# Designing a minibinder against a Bacteroides gp53-like domain

The target is a gp53-like domain-containing protein from Bacteroides.

Target sequence: NLSLNGYAKLNNGLLVQWGRVGGSSTASYSVTMPTSFYNTEYKIFATVYKPSSDSAVYSSSPLAINKTVSRFYLNRNYASGGTTGLSQESWDWFAIGR

Starting binder sequence: NEEEKERYIEMILERAEEFFEEAQELLGEDDLFDTEKFKRELSRKLRRLFKKGIDPNSEEFMQELREILAEVILSAAEEAERKKQ

Predicted complex (target, then binder):
């Protein structure tokens, strides 16, 4: 039974965190993580909630920018026919690091 | 439709693979994660989810998708931890 935002610290020092962000018209989502990583080298994986059914399929991973040990901003891009924009969809994110 | 589902699943699998490969680089260890195994597990669970017929725009679908992703990611991390013991 996983909480919507949570984390798991493993014996080998690996820390996994997850959550959901979305429903905003802003260019970047501020994501405050449940706990802090040791440094800012952690990696982010995010997936769009709604399956893409149109030509606005996101051709690159969302960018995690302005990272601190406890917060990052998720820049949610899409590309369609040479045009780019920001998705207003909800995104599930996962982070891994120490 | 079926083509949209396949594209969506492939997108998730590609991003998950990138995620595990980047985590290996962060930790400085080759072959820490069995990415092919976790891609297969993720693919199987995603296809089973789509077969349930749940509205992809519903909160129920979102919750199940999140649980699948968390389960597979945590399982991969736990397996990697055991390899080092």
């Amino acid at each position: 039974n996983l909480s919507l935002n949570g984390y798991a610290k493993l014996n080998n020092g690996l820390l996994v965190q997850w959550g959901r962000v979305g429903g905003s018209s802003t260019a970047s989502y501020s994501v405050t993580m449940p706990t802090s990583f040791y440094n800012t080298e952690y990696k982010i994986f995010a997936t769009v909630y709604k399956p893409s059914s149109d030509s606005a399929v996101y051709s690159s991973s969302p960018l995690a920018i302005n990272k601190t040990v406890s917060r990052f901003y998720l820049n949610r891009n899409y590309a369609s026919g040479g045009t780019t924009g920001l998705s207003q969809e909800s995104w599930d994110w996962f982070a891994i690091g120490r | 439709n079926e083509e949209e589902k396949e594209r969506y699943i492939e997108m998730i699998l590609e991003r998950a693979e990138e995620f595990f490969e980047e985590a290996q680089e962060l930790l400085g260890e080759d072959d820490l994660f069995d990415t092919e195994k976790f891609k297969r597990e993720l693919s199987r669970k995603l296809r089973r989810l789509f077969k349930k017929g749940i509205d992809p725009n519903s909160e129920e679908f979102m919750q199940e998708l999140r649980e699948i992703l968390a389960e597979v990611i945590l399982s991969a991390a736990e397996e990697a931890e055991r390899k080092k013991q």

All structures and binding outcomes here are computed predictions, not measurements.

## 1. Y8L, R15A and L26Q

The first mutant changes binder helix 1. Y8 lies against target V48 and P51 and hydrogen-bonds to the nearby backbone, R15 contacts target F45 and S61, and L26 rests on target E41 and G97.

The predicted effect on binding is detrimental, so the starting design stays. The mutant cannot be placed reliably on the target. Losing the hydrogen-bonding groups of Y8 and R15 may contribute, but no mutation can be singled out.

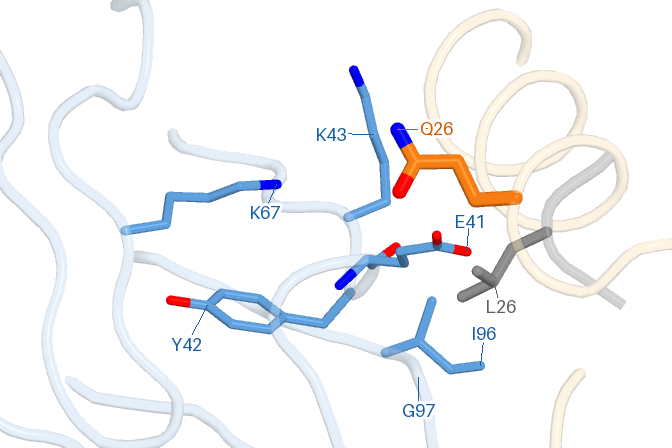
L26Q, with the old side chain in gray, the new one in orange, and target residues including E41, K43 and G97 in blue. Here and below, any dashes link polar atoms that lie close in one sampled model; the text follows the consensus of the predictions, so the two can differ.

## 2. M62K and E81D

In binder helix 3, M62 touches target Y49 and hydrogen-bonds through its backbone to target R20. Binder E81 sits against target L10, N11 and N12, hydrogen-bonding to the asparagines.

When these mutations are introduced, the predicted complex is tighter, and both are kept. K62 retains the backbone bond and adds a salt bridge to target E89, while the shorter D81 still reaches the asparagine backbones. The new charge pair is a plausible cause, though it is not isolated.

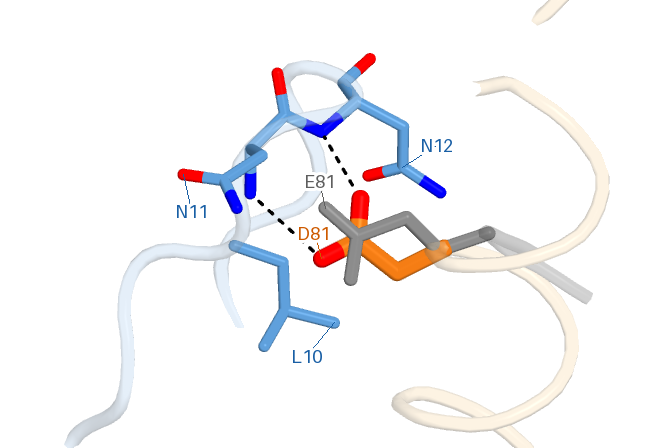
E81D beside target L10, N11 and N12.

## 3. Q63H and R66E

In binder helix 3, Q63 only grazes target N1 and R20. Binder R66 hydrogen-bonds to the backbone of target S3 and L4 and forms a salt bridge with target D92, close to the target's positive R20.

The modelled effect on binding is strongly negative, and the pair is dropped. H63 remains peripheral. E66 pairs with target R20, but loses the backbone bonds and puts a negative charge beside target D92, which probably outweighs that attraction.

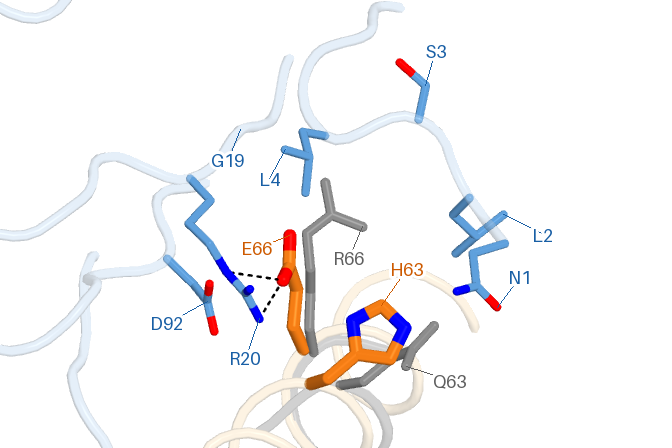
R66E and Q63H near target S3, L4, R20 and D92.

## 4. R66M

Binder R66, with its links to target S3, L4 and D92, now changes alone.

Set against the best design so far, the mutant is indistinguishable in predicted binding and is not kept. M66 settles against target W18, D92 and F94. Nonpolar packing seems to compensate for the lost polar bonds, suggesting that a positive charge is dispensable here.

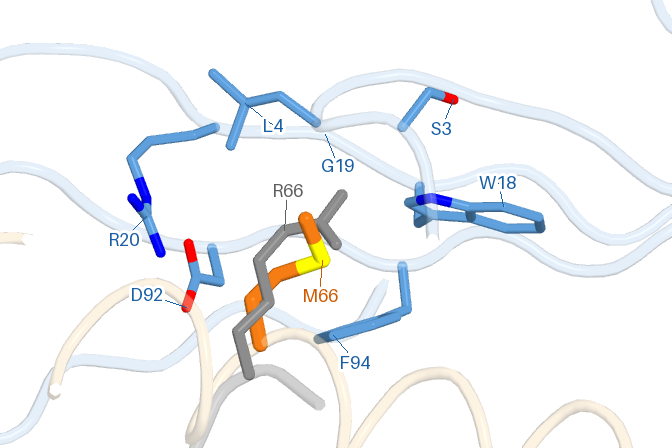
R66M among target W18, R20, D92 and F94.

## 5. K62M and A80G

In binder helix 3, K62 bonds to target R20 and E89, while A80 just brushes target N12.

The computed effect on binding is detrimental, and neither mutation is retained. M62 lies along target Y49, K50 and P51 without the salt bridge or backbone bond, and G80 hardly engages. The result fits a preference for lysine at 62, although glycine may also destabilize the helix.

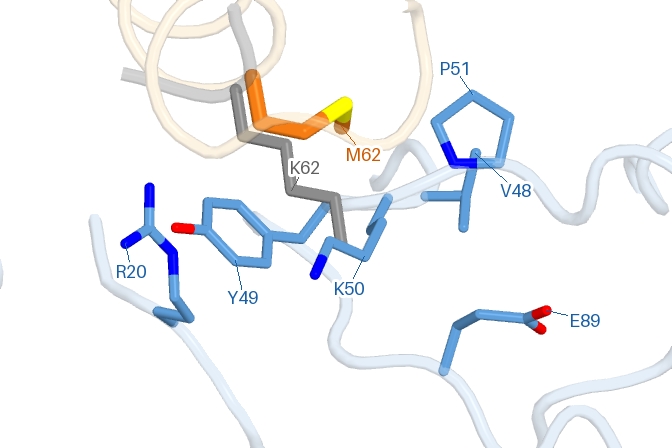
K62M with target R20, Y49, K50, P51 and E89.

## 6. E4I and F61R

E4, in binder helix 1, skims target Y49, P51 and S52. F61, in binder helix 3, leans on target Y49.

With both mutations, the predicted complex is about as tight as before, so neither is kept. I4 meets target S52 and S53, and R61 preserves the tyrosine contact. Polar loop serines probably offer isoleucine little reward.

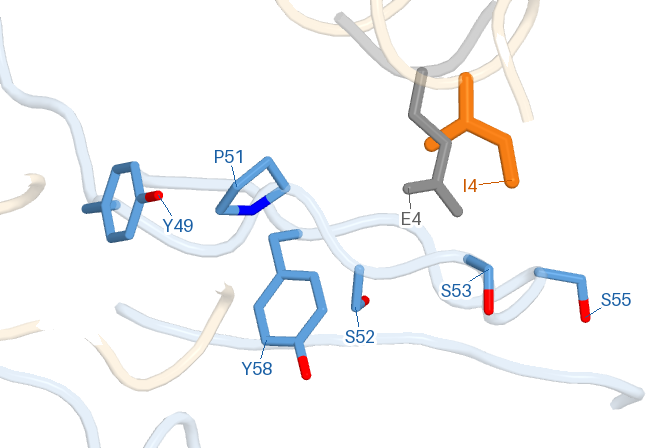
E4I near target P51, S52 and S53.

## 7. L26M and L65H

L26, in binder helix 1, contacts target E41 and G97. L65, in binder helix 3, scarcely reaches target Y49.

The predicted effect on binding is positive, and both mutations are carried forward. M26 keeps the same partners, and H65 lightly touches target T47, Y49 and D92. Elsewhere, binder A16 gains contact with target F45, and binder F33 with target I96, while other contacts lapse. These shifts do not clearly explain the gain.

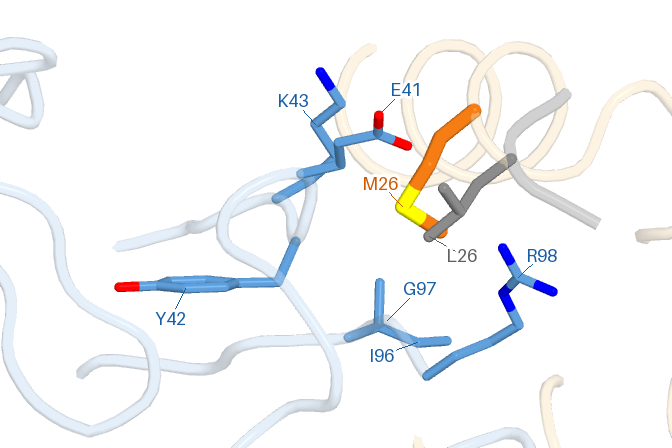
L26M beside target E41, K43 and G97.

## 8. M26E and D81L

Binder M26 rests on target E41 and G97, and binder D81 hydrogen-bonds to the target loop at N11 and N12.

Compared with the best design so far, this mutant has inferior predicted binding and is discarded. E26 forms a salt bridge with target K43 but sits near the like charge of target E41. L81 still touches the loop, but its side chain cannot hydrogen-bond. Either cost could explain the decline.

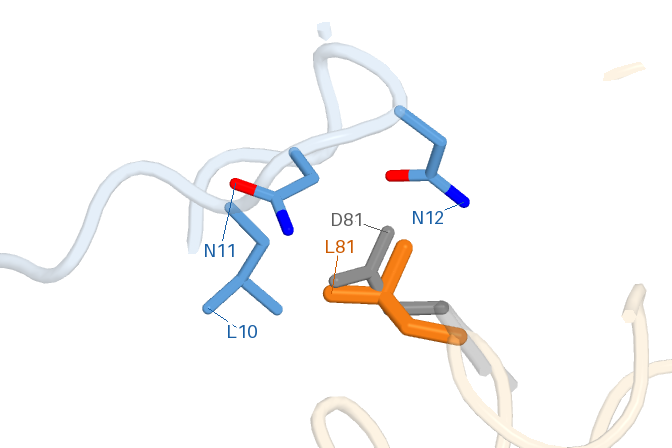
D81L against target L10, N11 and N12.

## 9. R66Q

At this stage, binder R66 bonds to the backbone of target S3 and touches target L4 and D92, still near target R20.

The modelled effect of R66Q on binding is favorable, and it is kept. Q66 preserves the packing and hydrogen-bonds to the backbone of target L4 and G19. A neutral amide probably suits a site flanked by opposite charges: it escapes the repulsion facing arginine or glutamate and makes bonds that methionine lacks.

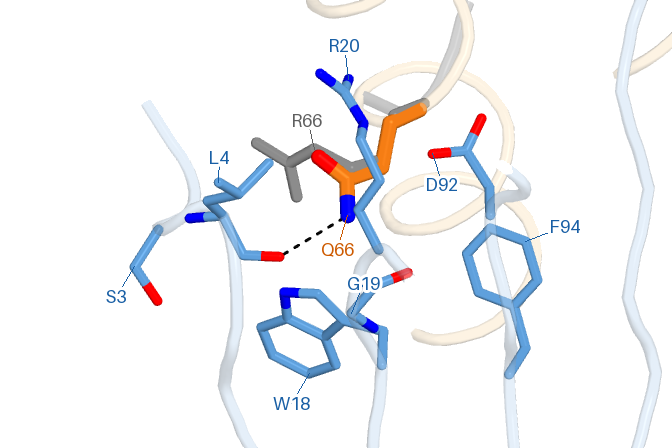
R66Q among target L4, G19, R20 and D92.

## 10. E22Q, F50W and K84Y

Each binder helix receives a mutation. E22 lies against target K43, F50 touches target Y49, and K84 grazes target N12.

When all three are introduced, predicted binding is essentially no different, and none is retained. Q22 keeps its partner, W50 meets target K50 and P51, and Y84 reaches target L14 and R98 while its backbone bonds to target N12. Binder E4 and Y8 lose some contacts, which may offset the additions.

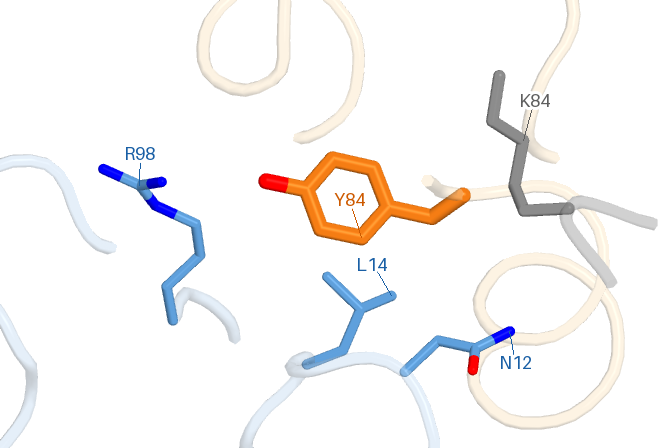
K84Y near target N12, L14 and R98, with the old binder laid onto the new pose.

## 11. A16S, L69F and A77Q

A16, in binder helix 1, touches target F45. In binder helix 3, L69 rests on target F94, and A77 loosely faces target L10, L14, V16 and I96.

The predicted effect on binding is strongly negative, and the mutant is dropped. No reliable bound arrangement emerges. All three positions face hydrophobic surface, so added polarity at 16 or 77, or crowding at 69 or 77, could be responsible.

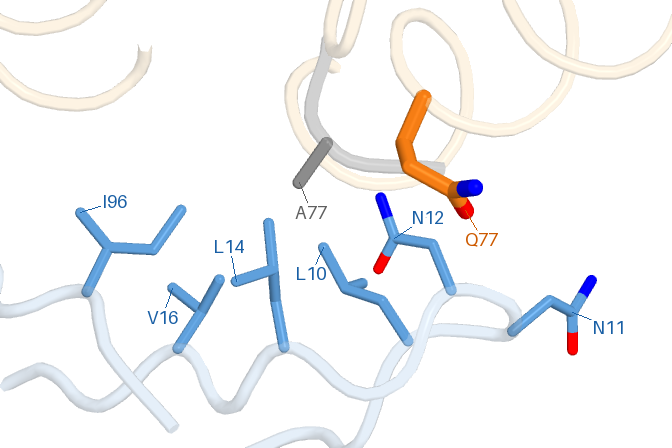
A77Q with target L10, L14, V16 and I96.

## 12. F19L and F50Y

F19, in binder helix 1, spans the target strands at K43 to F45 and F94 to I96. F50, in binder helix 2, contacts target Y49.

Against the best design so far, computed binding is inferior, so both phenylalanines stay. L19 no longer reaches target F94 or A95, and Y50 only brushes target P51. Leucine may cover the strands less well, though the lost packing at 50 could also matter.

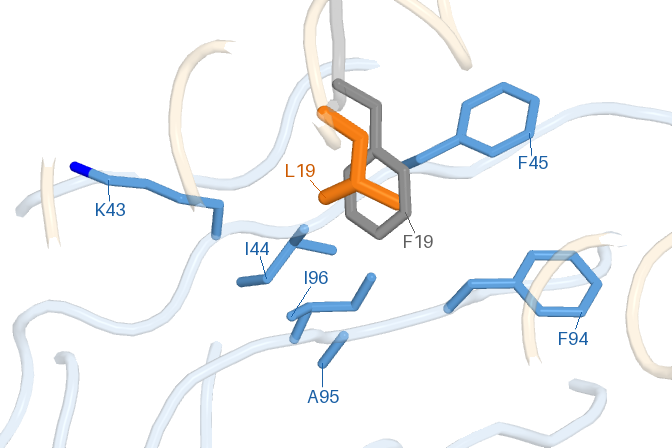
F19L beside target K43, F45, F94 and I96.

## 13. Y8H, A16L and A23M

Along binder helix 1, Y8 hydrogen-bonds to target T47 and touches target V48 and Y49. Binder A16 meets target F45, and binder A23 scarcely reaches target K43 and I96.

The predicted effect on binding is favorable, and all three mutations are kept. H8 nestles against target V48, K50 and P51, bonding to the K50 backbone. L16 brings a larger side chain to target F45, and M23 now presses on target K43 and I96. Fuller hydrophobic coverage and the new loop bond may both help, but their shares are unknown.

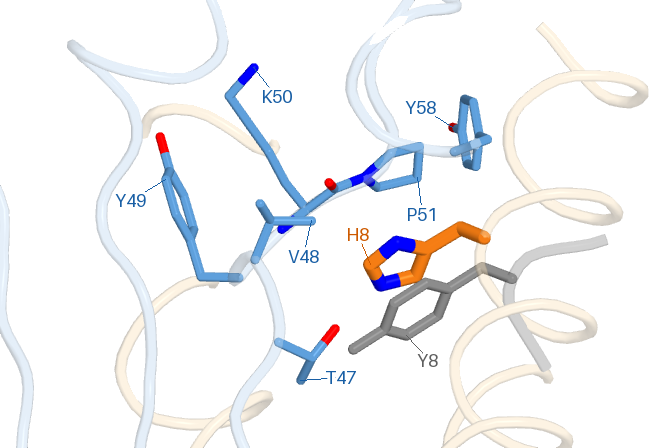
Y8H near target T47, V48, K50 and P51.

## 14. R15G

R15, in binder helix 1, lies against target F45 and P62 and hydrogen-bonds to the backbone of target V57 and S60.

When R15G is introduced, the modelled complex is weaker, so arginine stays. G15 keeps only a faint contact with target F45. This single mutation points to the value of arginine's packing and bonds, although glycine may also loosen the helix.

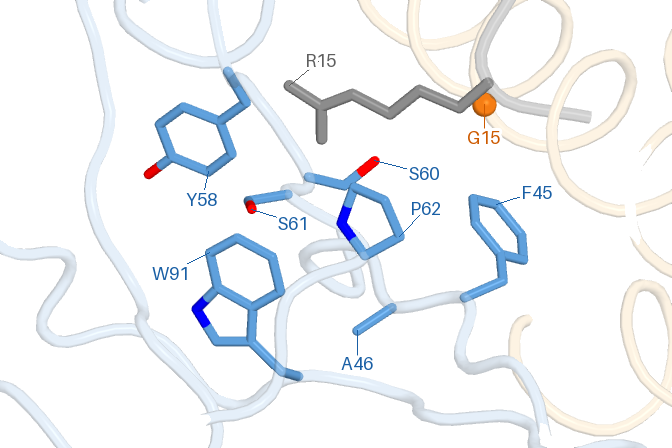
R15G with target F45, S60 and P62.

## 15. E67R and A70I

In binder helix 3, E67 has no consistent target partner, and A70 touches target F94.

The expected effect on binding is neutral, and the pair is not adopted. R67 remains unengaged, while I70 reaches target W18 as well as F94. The extra packing brings no evident benefit, and the contacts do not say why.

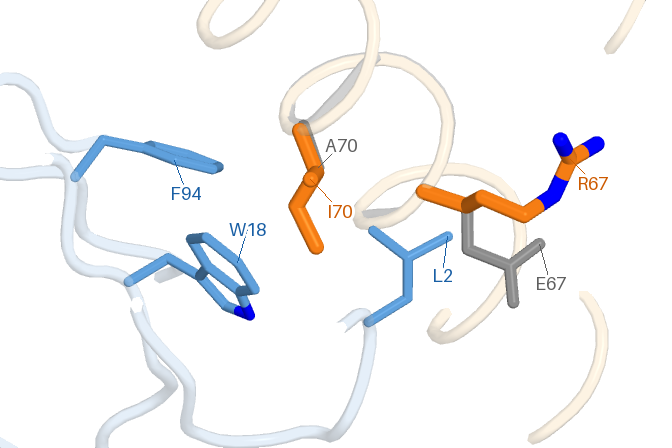
A70I and E67R with target L2, W18 and F94.

## 16. M26L and A70I

Binder M26 now contacts target E41, Y42, K43 and G97, while binder A70 rests on target F94.

This mutant matches the best design so far in predicted binding and is set aside. L26 retains only target E41 and K43, while I70 adds target L2 and W18. The changes may cancel, or both positions may simply tolerate these nonpolar alternatives.

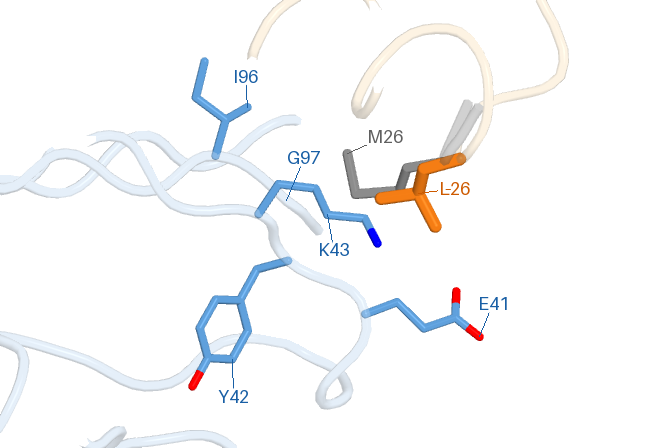
M26L beside target E41, Y42, K43 and G97.

## 17. R15G and N57D

Binder R15 touches target F45 and P62 and bonds to the backbone of target V57 and S60. N57, in a binder loop, skims target Y49 and K50.

The computed effect on binding is detrimental, and neither mutation is kept. Binder D57 gains a hydrogen bond to target Y49 and a salt bridge to target K50, but G15 again gives up arginine's interactions. The new bonds apparently cannot make up that loss.

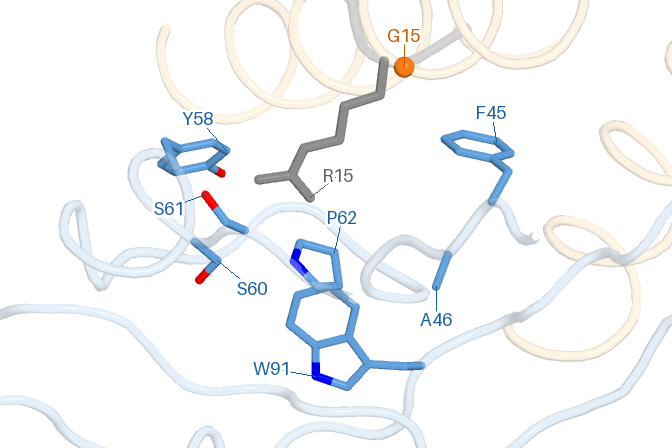
R15G near target F45, Y58, S60 and P62.

## The final design and what the target favors

The best design overall is mutant 13, which carries Y8H, A16L, A23M, L26M, M62K, L65H, R66Q and E81D. Its predicted binding is far better than that of the starting design, and its interface is modelled with confidence.

Final binder sequence: NEEEKERHIEMILERLEEFFEEMQEMLGEDDLFDTEKFKRELSRKLRRLFKKGIDPNSEEFKQEHQEILAEVILSAAEEADRKKQ

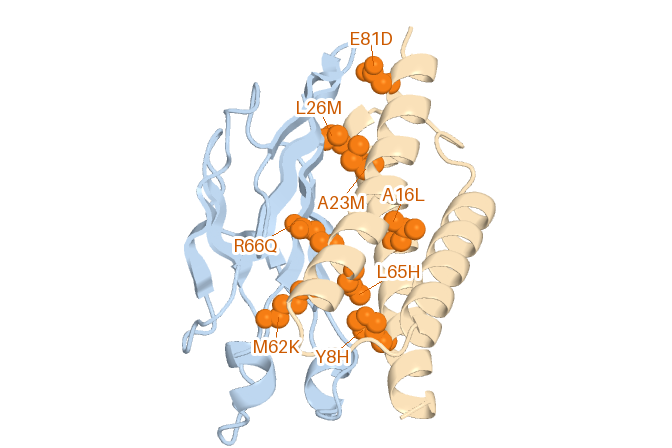
The final complex, with the target in pale blue, the binder in pale orange, and side chains that differ from the start as orange spheres.

The predictions favor a hydrophobic center over target F45, F94 and I96, supplied by binder L16, F19, M23, L69 and I73. Nearby, binder position 26 appears to accept methionine or leucine, and position 70 alanine or isoleucine.

Around that center, they favor polar side chains able to reach the target's backbone. Single mutations support arginine over glycine at binder position 15 and neutral glutamine at 66, although Q66's backbone bonds do not persist in the final model. Support for binder H8, H65 and D81, which bond to target loops, and for lysine at 62 comes only from combined mutations.

The predictions argue against stripping the side chain from binder position 15. With less certainty about individual causes, they also disfavor acidic residues beside target D92 or E41, a nonpolar residue at binder position 81, a smaller one at 19, and polar groups facing the target's hydrophobic strands.